# Mutating a nanobody against a nucleotidyl transferase domain protein

The target was a polymerase nucleotidyl transferase domain-containing protein from Candidatus Acetothermia bacterium.

Target sequence: MKLLPEEKDWLDSFIGGIRRSFPGALERVMVFGSKARDDANHDSDLDVLVVLRGNEELKSRIRLLGYDLALGKDVVPSIVVYTVQEIEQRREHRSAFVEAVEREGVVVS

Starting nanobody, numbered sequentially along the chain: QVQLVESGGGLVQAGGSLRLSCAASGFPDDNRFVAWYRQAPGKEREWVAAILFSDGASKYADSVKGRFTISRDNAKNTVYLQMNSLKPEDTAVYYCYVIYGRQYWGQGTQVTVSA

Folding the sequences together gives this model.
Amino acid sequence: MKLLPEEKDWLDSFIGGIRRSFPGALERVMVFGSKARDDANHDSDLDVLVVLRGNEELKSRIRLLGYDLALGKDVVPSIVVYTVQEIEQRREHRSAFVEAVEREGVVVS
Amino acid sequence: QVQLVESGGGLVQAGGSLRLSCAASGFPDDNRFVAWYRQAPGKEREWVAAILFSDGASKYADSVKGRFTISRDNAKNTVYLQMNSLKPEDTAVYYCYVIYGRQYWGQGTQVTVSA
């Protein structure tokens, strides 16, 4: 997996921000999509899945935190947030998204 | 194809109000992050307010908190910036900015606040 320097800086800041603002909420963070597959092009965004231990009310706050950290920077995140329970339910129902992320995604936290 | 159309700018006296609109088309779902930026003459663009279009969660720059409100109308695919208690320092070109797979910028709408 190859990330541009500003993408790596954003990702580190985002993970750190989640841990500081919502201690104990984070189960894992994964990069998926073309960046995880190393087939990104010039227009590729940085696809990130955040998995929460169970606090669904944090989803919008986490997405807003991540996008706020990208303002004015040369990074274009695409942030998806699920709880562990939602990942399990979607896996049970053969979600194309969950199957692709579990096949090709890279755990980064 | 994605299109962003800003409107609602104009000339207003200090203490007055304006409402800006950013109408979007061509997005396949509601998972966009929308922000307003502004740029005064000779200055860099600065962030003003932002909203998650899907659920309305929003944030504001300190300089506009309590005076500006960002909102959205899902049926119209439109984000609004209600600007109250306007000051001469709010004079700028206001830009709609969207993150959805890539960055999108509107053409800008002029806001002028006279003393």

Every structure and binding outcome described here was computed, not measured.

## CDR1, CDR2 and the target helix

The first step, Phe33→Pro in the binder's CDR1, ranked lower than the starting design. Phe33 had rested against target Leu64, Tyr67 and Leu71, and with proline no reliable binding pose emerged. Losing a broad aromatic surface and constraining the backbone could both have contributed.

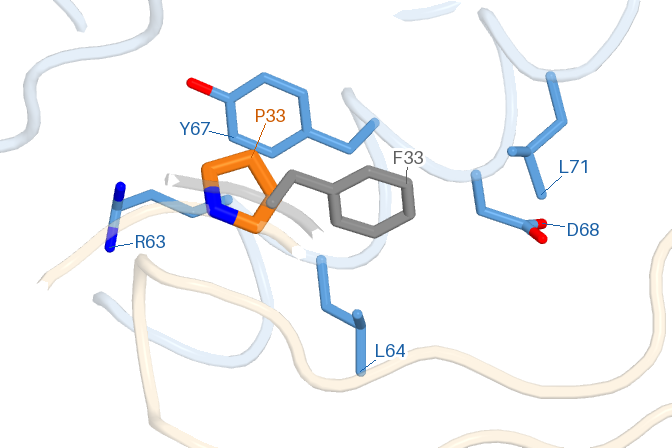
Phe33→Pro overlaid on the earlier pose near Leu64, Tyr67 and Leu71, with the old side chain gray, the new one orange and target residues blue. Throughout, dashed lines are the polar contacts of just the one model drawn; some don't hold up in repeat predictions, and the text doesn't count them.

Leu52→Pro + Ala57→Gly, both in CDR2, ranked far lower. Leu52 had lain against target Ser60, Arg63, Leu64 and Tyr67, while Ala57 only grazed Ser60 and Leu64. The variant could not be placed with confidence, perhaps because proline and glycine both alter backbone preferences.

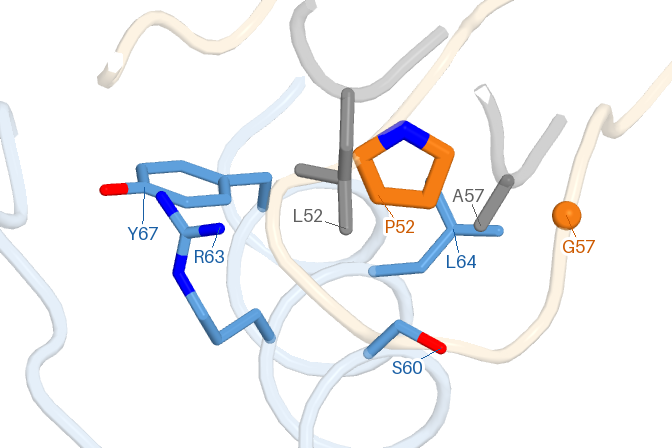
Leu52→Pro + Ala57→Gly overlaid on the earlier pose beside target Ser60, Arg63, Leu64 and Tyr67.

On its own, Leu52→Gln was computed to be strongly unfavorable. Leucine's contacts with the helix gave way to an uncertain pose. Glutamine is similar in size but polar, which suggests this patch needed a hydrophobic partner.

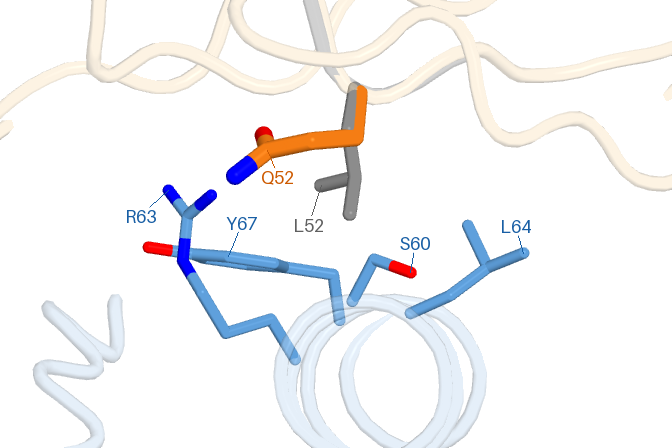
Leu52→Gln overlaid on the earlier pose near target Arg63, Leu64 and Tyr67.

## CDR3 and the loop after the helix

Ile99→Met + Gln103→Arg ranked higher and became the running best. Ile99 had touched only target Tyr67, whereas the longer, flexible methionine also reached Ala70, Val76 and Pro77. Arg103 kept glutamine's contact with target Val76, adding a salt bridge to Asp74 and a hydrogen bond to the Lys73 backbone. Either mutation could have helped. Elsewhere, binder Asn31 gained a hydrogen bond to target Arg63, and binder Tyr37 lost its bond to the target's Gly72 backbone.

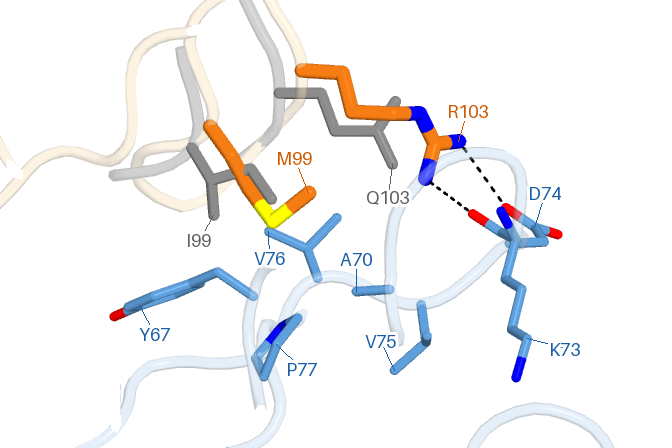
Ile99→Met + Gln103→Arg with target Tyr67, Ala70, Lys73, Asp74, Val76 and Pro77.

Phe33→Met + Arg103→His ranked below the new running best. Met33 preserved the contacts with target Tyr67 and Leu71. The shorter, mostly neutral histidine still met Val76 but lost the bonds to Lys73 and Asp74, a plausible cost, and binder Met99 slipped off Val76.

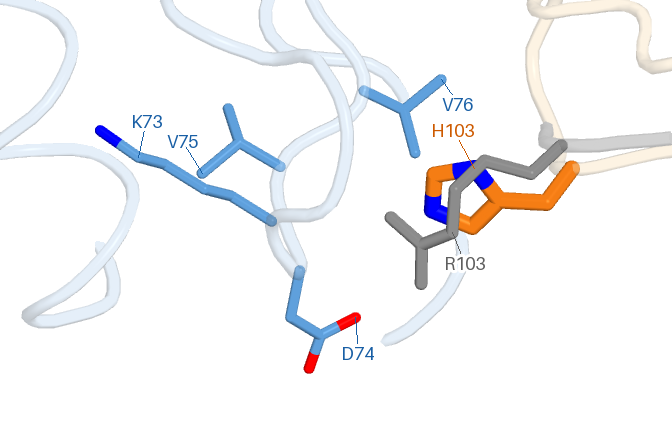
Arg103→His beside target Lys73, Asp74 and Val76.

Gly101→Phe was computed to be unfavorable. Glycine had skimmed target Asp43, Asp45 and Val76, and the ring merely brushed Asp45, Val76 and Ser78. It apparently found little to bury itself against at this acidic edge, and binder Asn31 lost its bond to target Arg63.

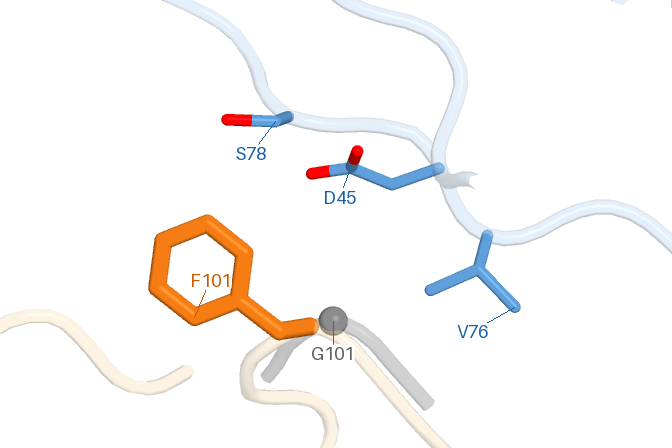
Gly101→Phe near target Asp45, Val76 and Ser78.

## Polar contacts in CDR2 and CDR3

The binder mutation Lys59→Thr ranked higher and was carried forward. It traded a salt bridge to target Asp68 for contact with Leu64. Binder Tyr37 regained its bond to the Gly72 backbone, while Leu52 left target Ser60. Exposed salt bridges compete with water, so a compact side chain against leucine may have been worth more.

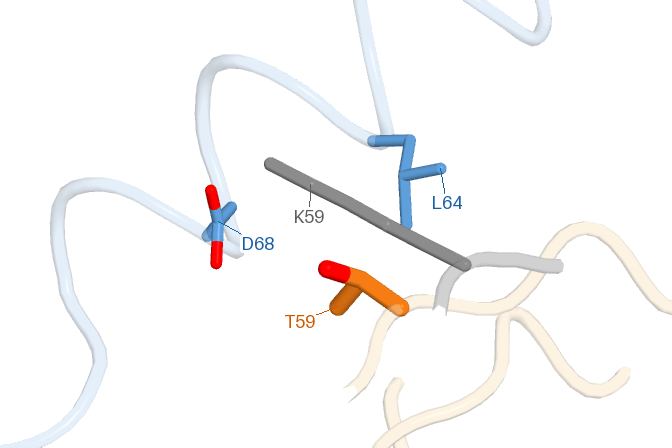
Lys59→Thr with target Leu64 and Asp68.

Thr59→Lys + Arg103→Tyr ranked lower. Lysine recovered the bridge to target Asp68 at the expense of the Leu64 contact, undoing the previous step. Uncharged Tyr103 stayed against target Val76 but could not form arginine's bridge to Asp74.

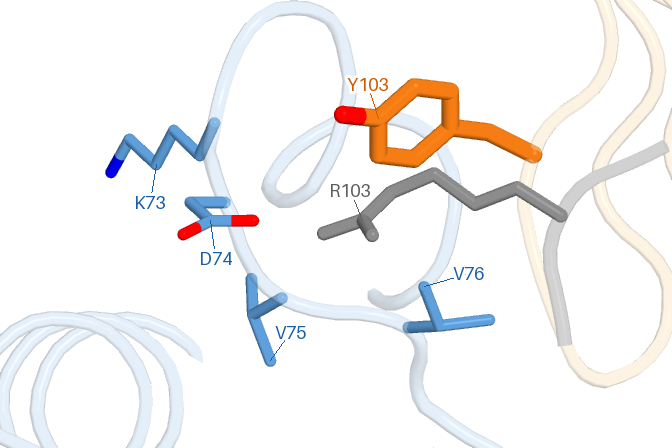
Arg103→Tyr near target Lys73, Asp74 and Val76.

Ser54→Leu + Arg103→Tyr was also computed to be unfavorable. The binder's Ser54 had hydrogen-bonded to target Arg63, whereas leucine found no lasting partner. Tyr103 again lost Asp74, so either missing polar interaction might explain the result.

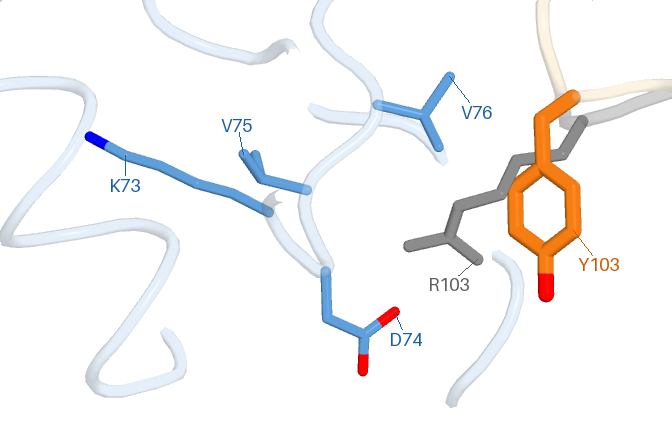
Arg103→Tyr alongside target Asp74, Val75 and Val76.

The CDR2 pair Ser54→Phe + Asp55→Asn ranked far below the running best. The original residues had hydrogen-bonded to target Arg63 and Ser60, respectively, and the variant had no dependable pose. Removing a hydroxyl and a negative charge near Arg63 may have cost the loop its grip.

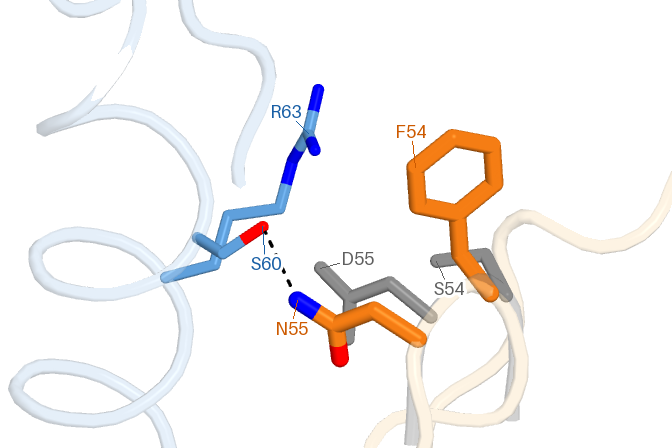
Ser54→Phe + Asp55→Asn with target Ser60 and Arg63.

## Side chains around Tyr67 and Val76

Phe33→Tyr + Arg103→Asn ranked lower. Tyr33 retained target Tyr67 and Leu71, added Leu64 and hydrogen-bonded to Asp68. The short Asn103, however, lost Asp74 and scarcely reached Val76, and binder Tyr37 lost its backbone partner. These losses may have outweighed the gains, so tyrosine's own effect remained unknown.

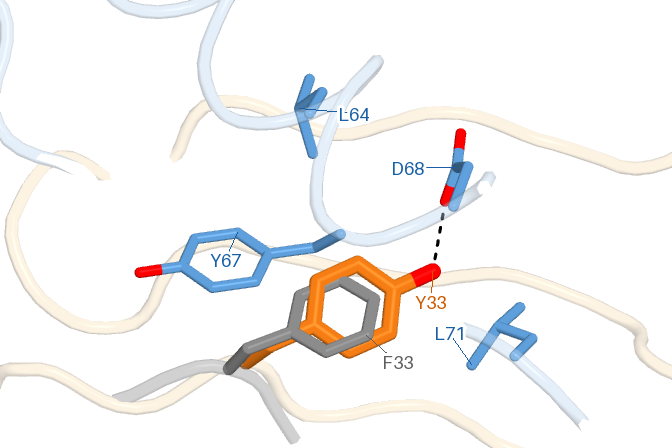
Phe33→Tyr with target Leu64, Tyr67, Asp68 and Leu71.

The prediction for Met99→Phe was strongly unfavorable. Methionine had fitted among target Tyr67, Ala70, Val76 and Pro77, but phenylalanine yielded no trustworthy pose. A rigid ring probably could not fit a space that had accepted isoleucine and methionine.

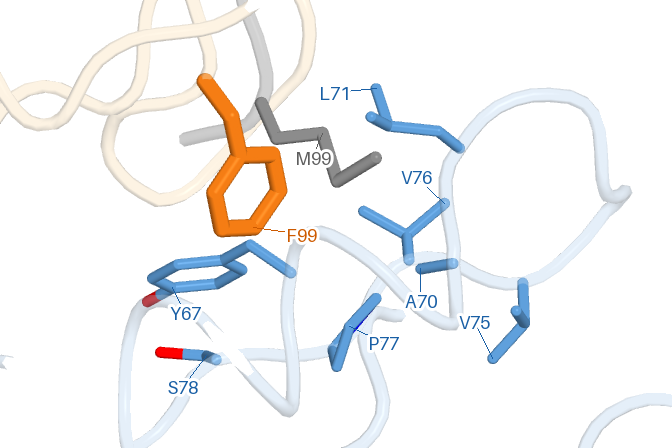
Met99→Phe among target Tyr67, Ala70, Val76 and Pro77.

Gly101→Lys + Arg102→Gln ranked higher, and both mutations joined the running best. Lys101 only skirted target Asp43, Asp45, Val76 and Ser78, while Gln102 grazed Val76 as arginine had. These faint contacts did not explain the gain, though lysine may have suited the nearby aspartates better than glycine or phenylalanine.

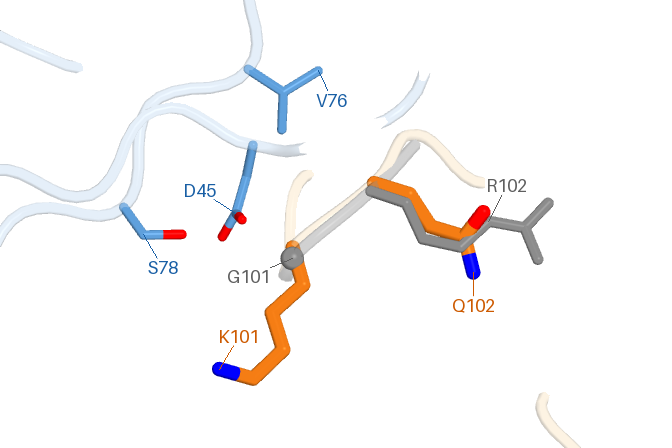
Gly101→Lys + Arg102→Gln near target Asp45, Val76 and Ser78.

Phe33→Val + Gln102→Tyr was computed to be highly unfavorable. The smaller valine held target Tyr67 but lost Leu71, and Tyr102 leaned against Asp43 instead of brushing Val76. Poorer coverage of the helix was a plausible cause, although the tyrosine could have shared responsibility.

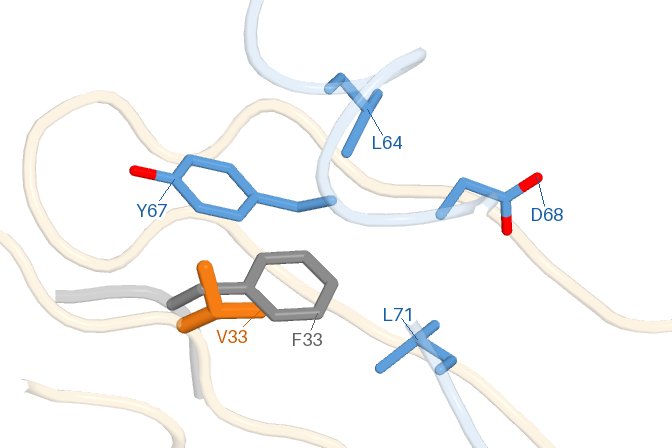
Phe33→Val facing target Leu64, Tyr67 and Leu71.

## The helix face and its flanks

Ala35→Ile + Leu52→Ile ranked lower. In CDR1, Ile35 pressed against target Leu71, which alanine had hardly reached, but binder Tyr37 lost that same contact. Ile52 retained leucine's partners, Arg63, Leu64 and Tyr67, and binder Lys101 gained a backbone-to-backbone hydrogen bond with target Asp45. The contacts offered no clear reason for the drop.

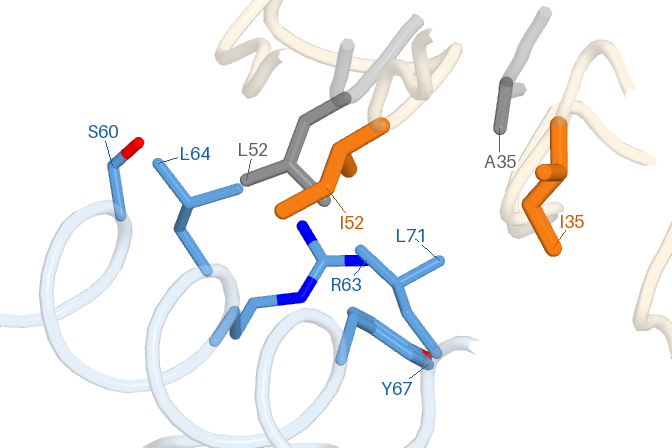
Ala35→Ile + Leu52→Ile with target Arg63, Leu64, Tyr67 and Leu71.

Lys101→His + Arg103→Pro ranked much lower. Lys101 had made only glancing contacts, but Arg103 had bridged to target Asp74 and rested on Val76. The new complex could not be modelled reliably, perhaps because the pair removed positive charge near the aspartates while proline constrained CDR3.

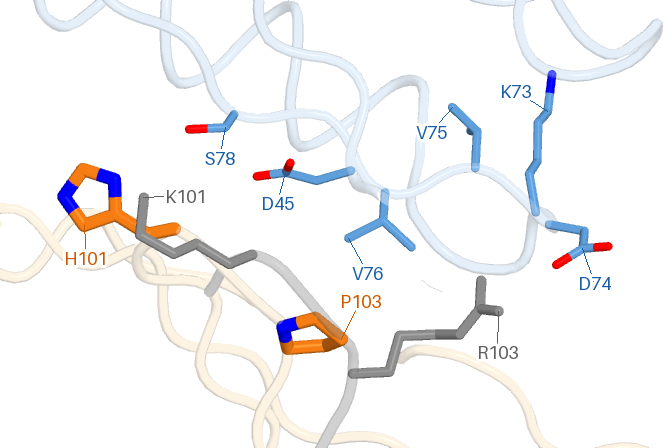
Lys101→His + Arg103→Pro near target Asp45, Asp74 and Val76.

Ala35→Ile + Ala57→Glu was computed to be favorable and became the running best. Where alanine had hardly met the helix, the binder's Glu57 formed a salt bridge to target Arg63 and hydrogen-bonded to Ser60 through side-chain and backbone atoms. The pose shifted, and Ile35 now sat against target Leu64. Binder Phe33 gained Ser60, Arg63 and Leu64, while it and Trp47 left Leu71, and Tyr37 lost its Gly72 bond. Glutamate looked the likelier driver, since Ile35 had also appeared in a lower-ranked pair, but neither was tested alone.

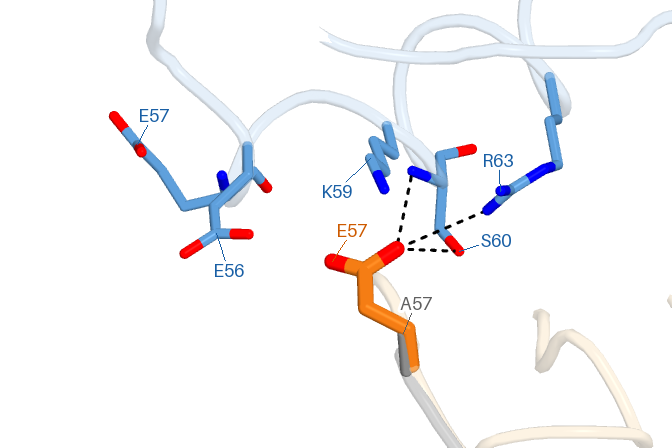
Ala57→Glu near target Ser60 and Arg63, with the old binder overlaid on the new pose.

## What the target asks of a binder

That design was the best overall and ranked far higher than the start, with a confidently predicted interface. It carried Ala35→Ile + Ala57→Glu + Lys59→Thr + Ile99→Met + Gly101→Lys + Arg102→Gln + Gln103→Arg.

Final sequence: QVQLVESGGGLVQAGGSLRLSCAASGFPDDNRFVIWYRQAPGKEREWVAAILFSDGESTYADSVKGRFTISRDNAKNTVYLQMNSLKPEDTAVYYCYVMYKQRYWGQGTQVTVSA

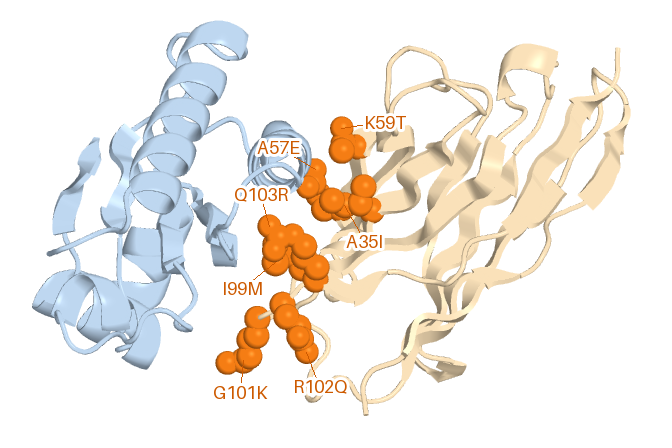
The final complex, with the target pale blue, the binder pale orange and side chains that differ from the start as orange spheres.

The predictions favored hydrophobic cover for the target helix at Leu64, Tyr67 and Leu71. In the final model, binder Phe33, Ile35 and Trp47 covered Leu64, with Phe33 also meeting Tyr67, while Tyr37, Tyr97 and Trp105 surrounded Leu71. Binder position 52 did best with leucine, position 59 with compact threonine, and position 99 with a flexible methionine reaching target Tyr67, Val76 and Pro77.

At the flanks, the predictions favored complementary polar groups: glutamate at binder position 57 for target Ser60 and Arg63, and arginine at 103 for the loop after the helix. That arginine bridged to target Asp74 in earlier models and finally hydrogen-bonded to the backbone of Ala70, Lys73 and Val75.

The clearest things to avoid in the binder, each computed to be unfavorable alone, were proline at 33, glutamine at 52 and phenylalanine at 99 or 101. Replacing Ser54 or Arg103 also always ranked lower, though those changes were only tried alongside others.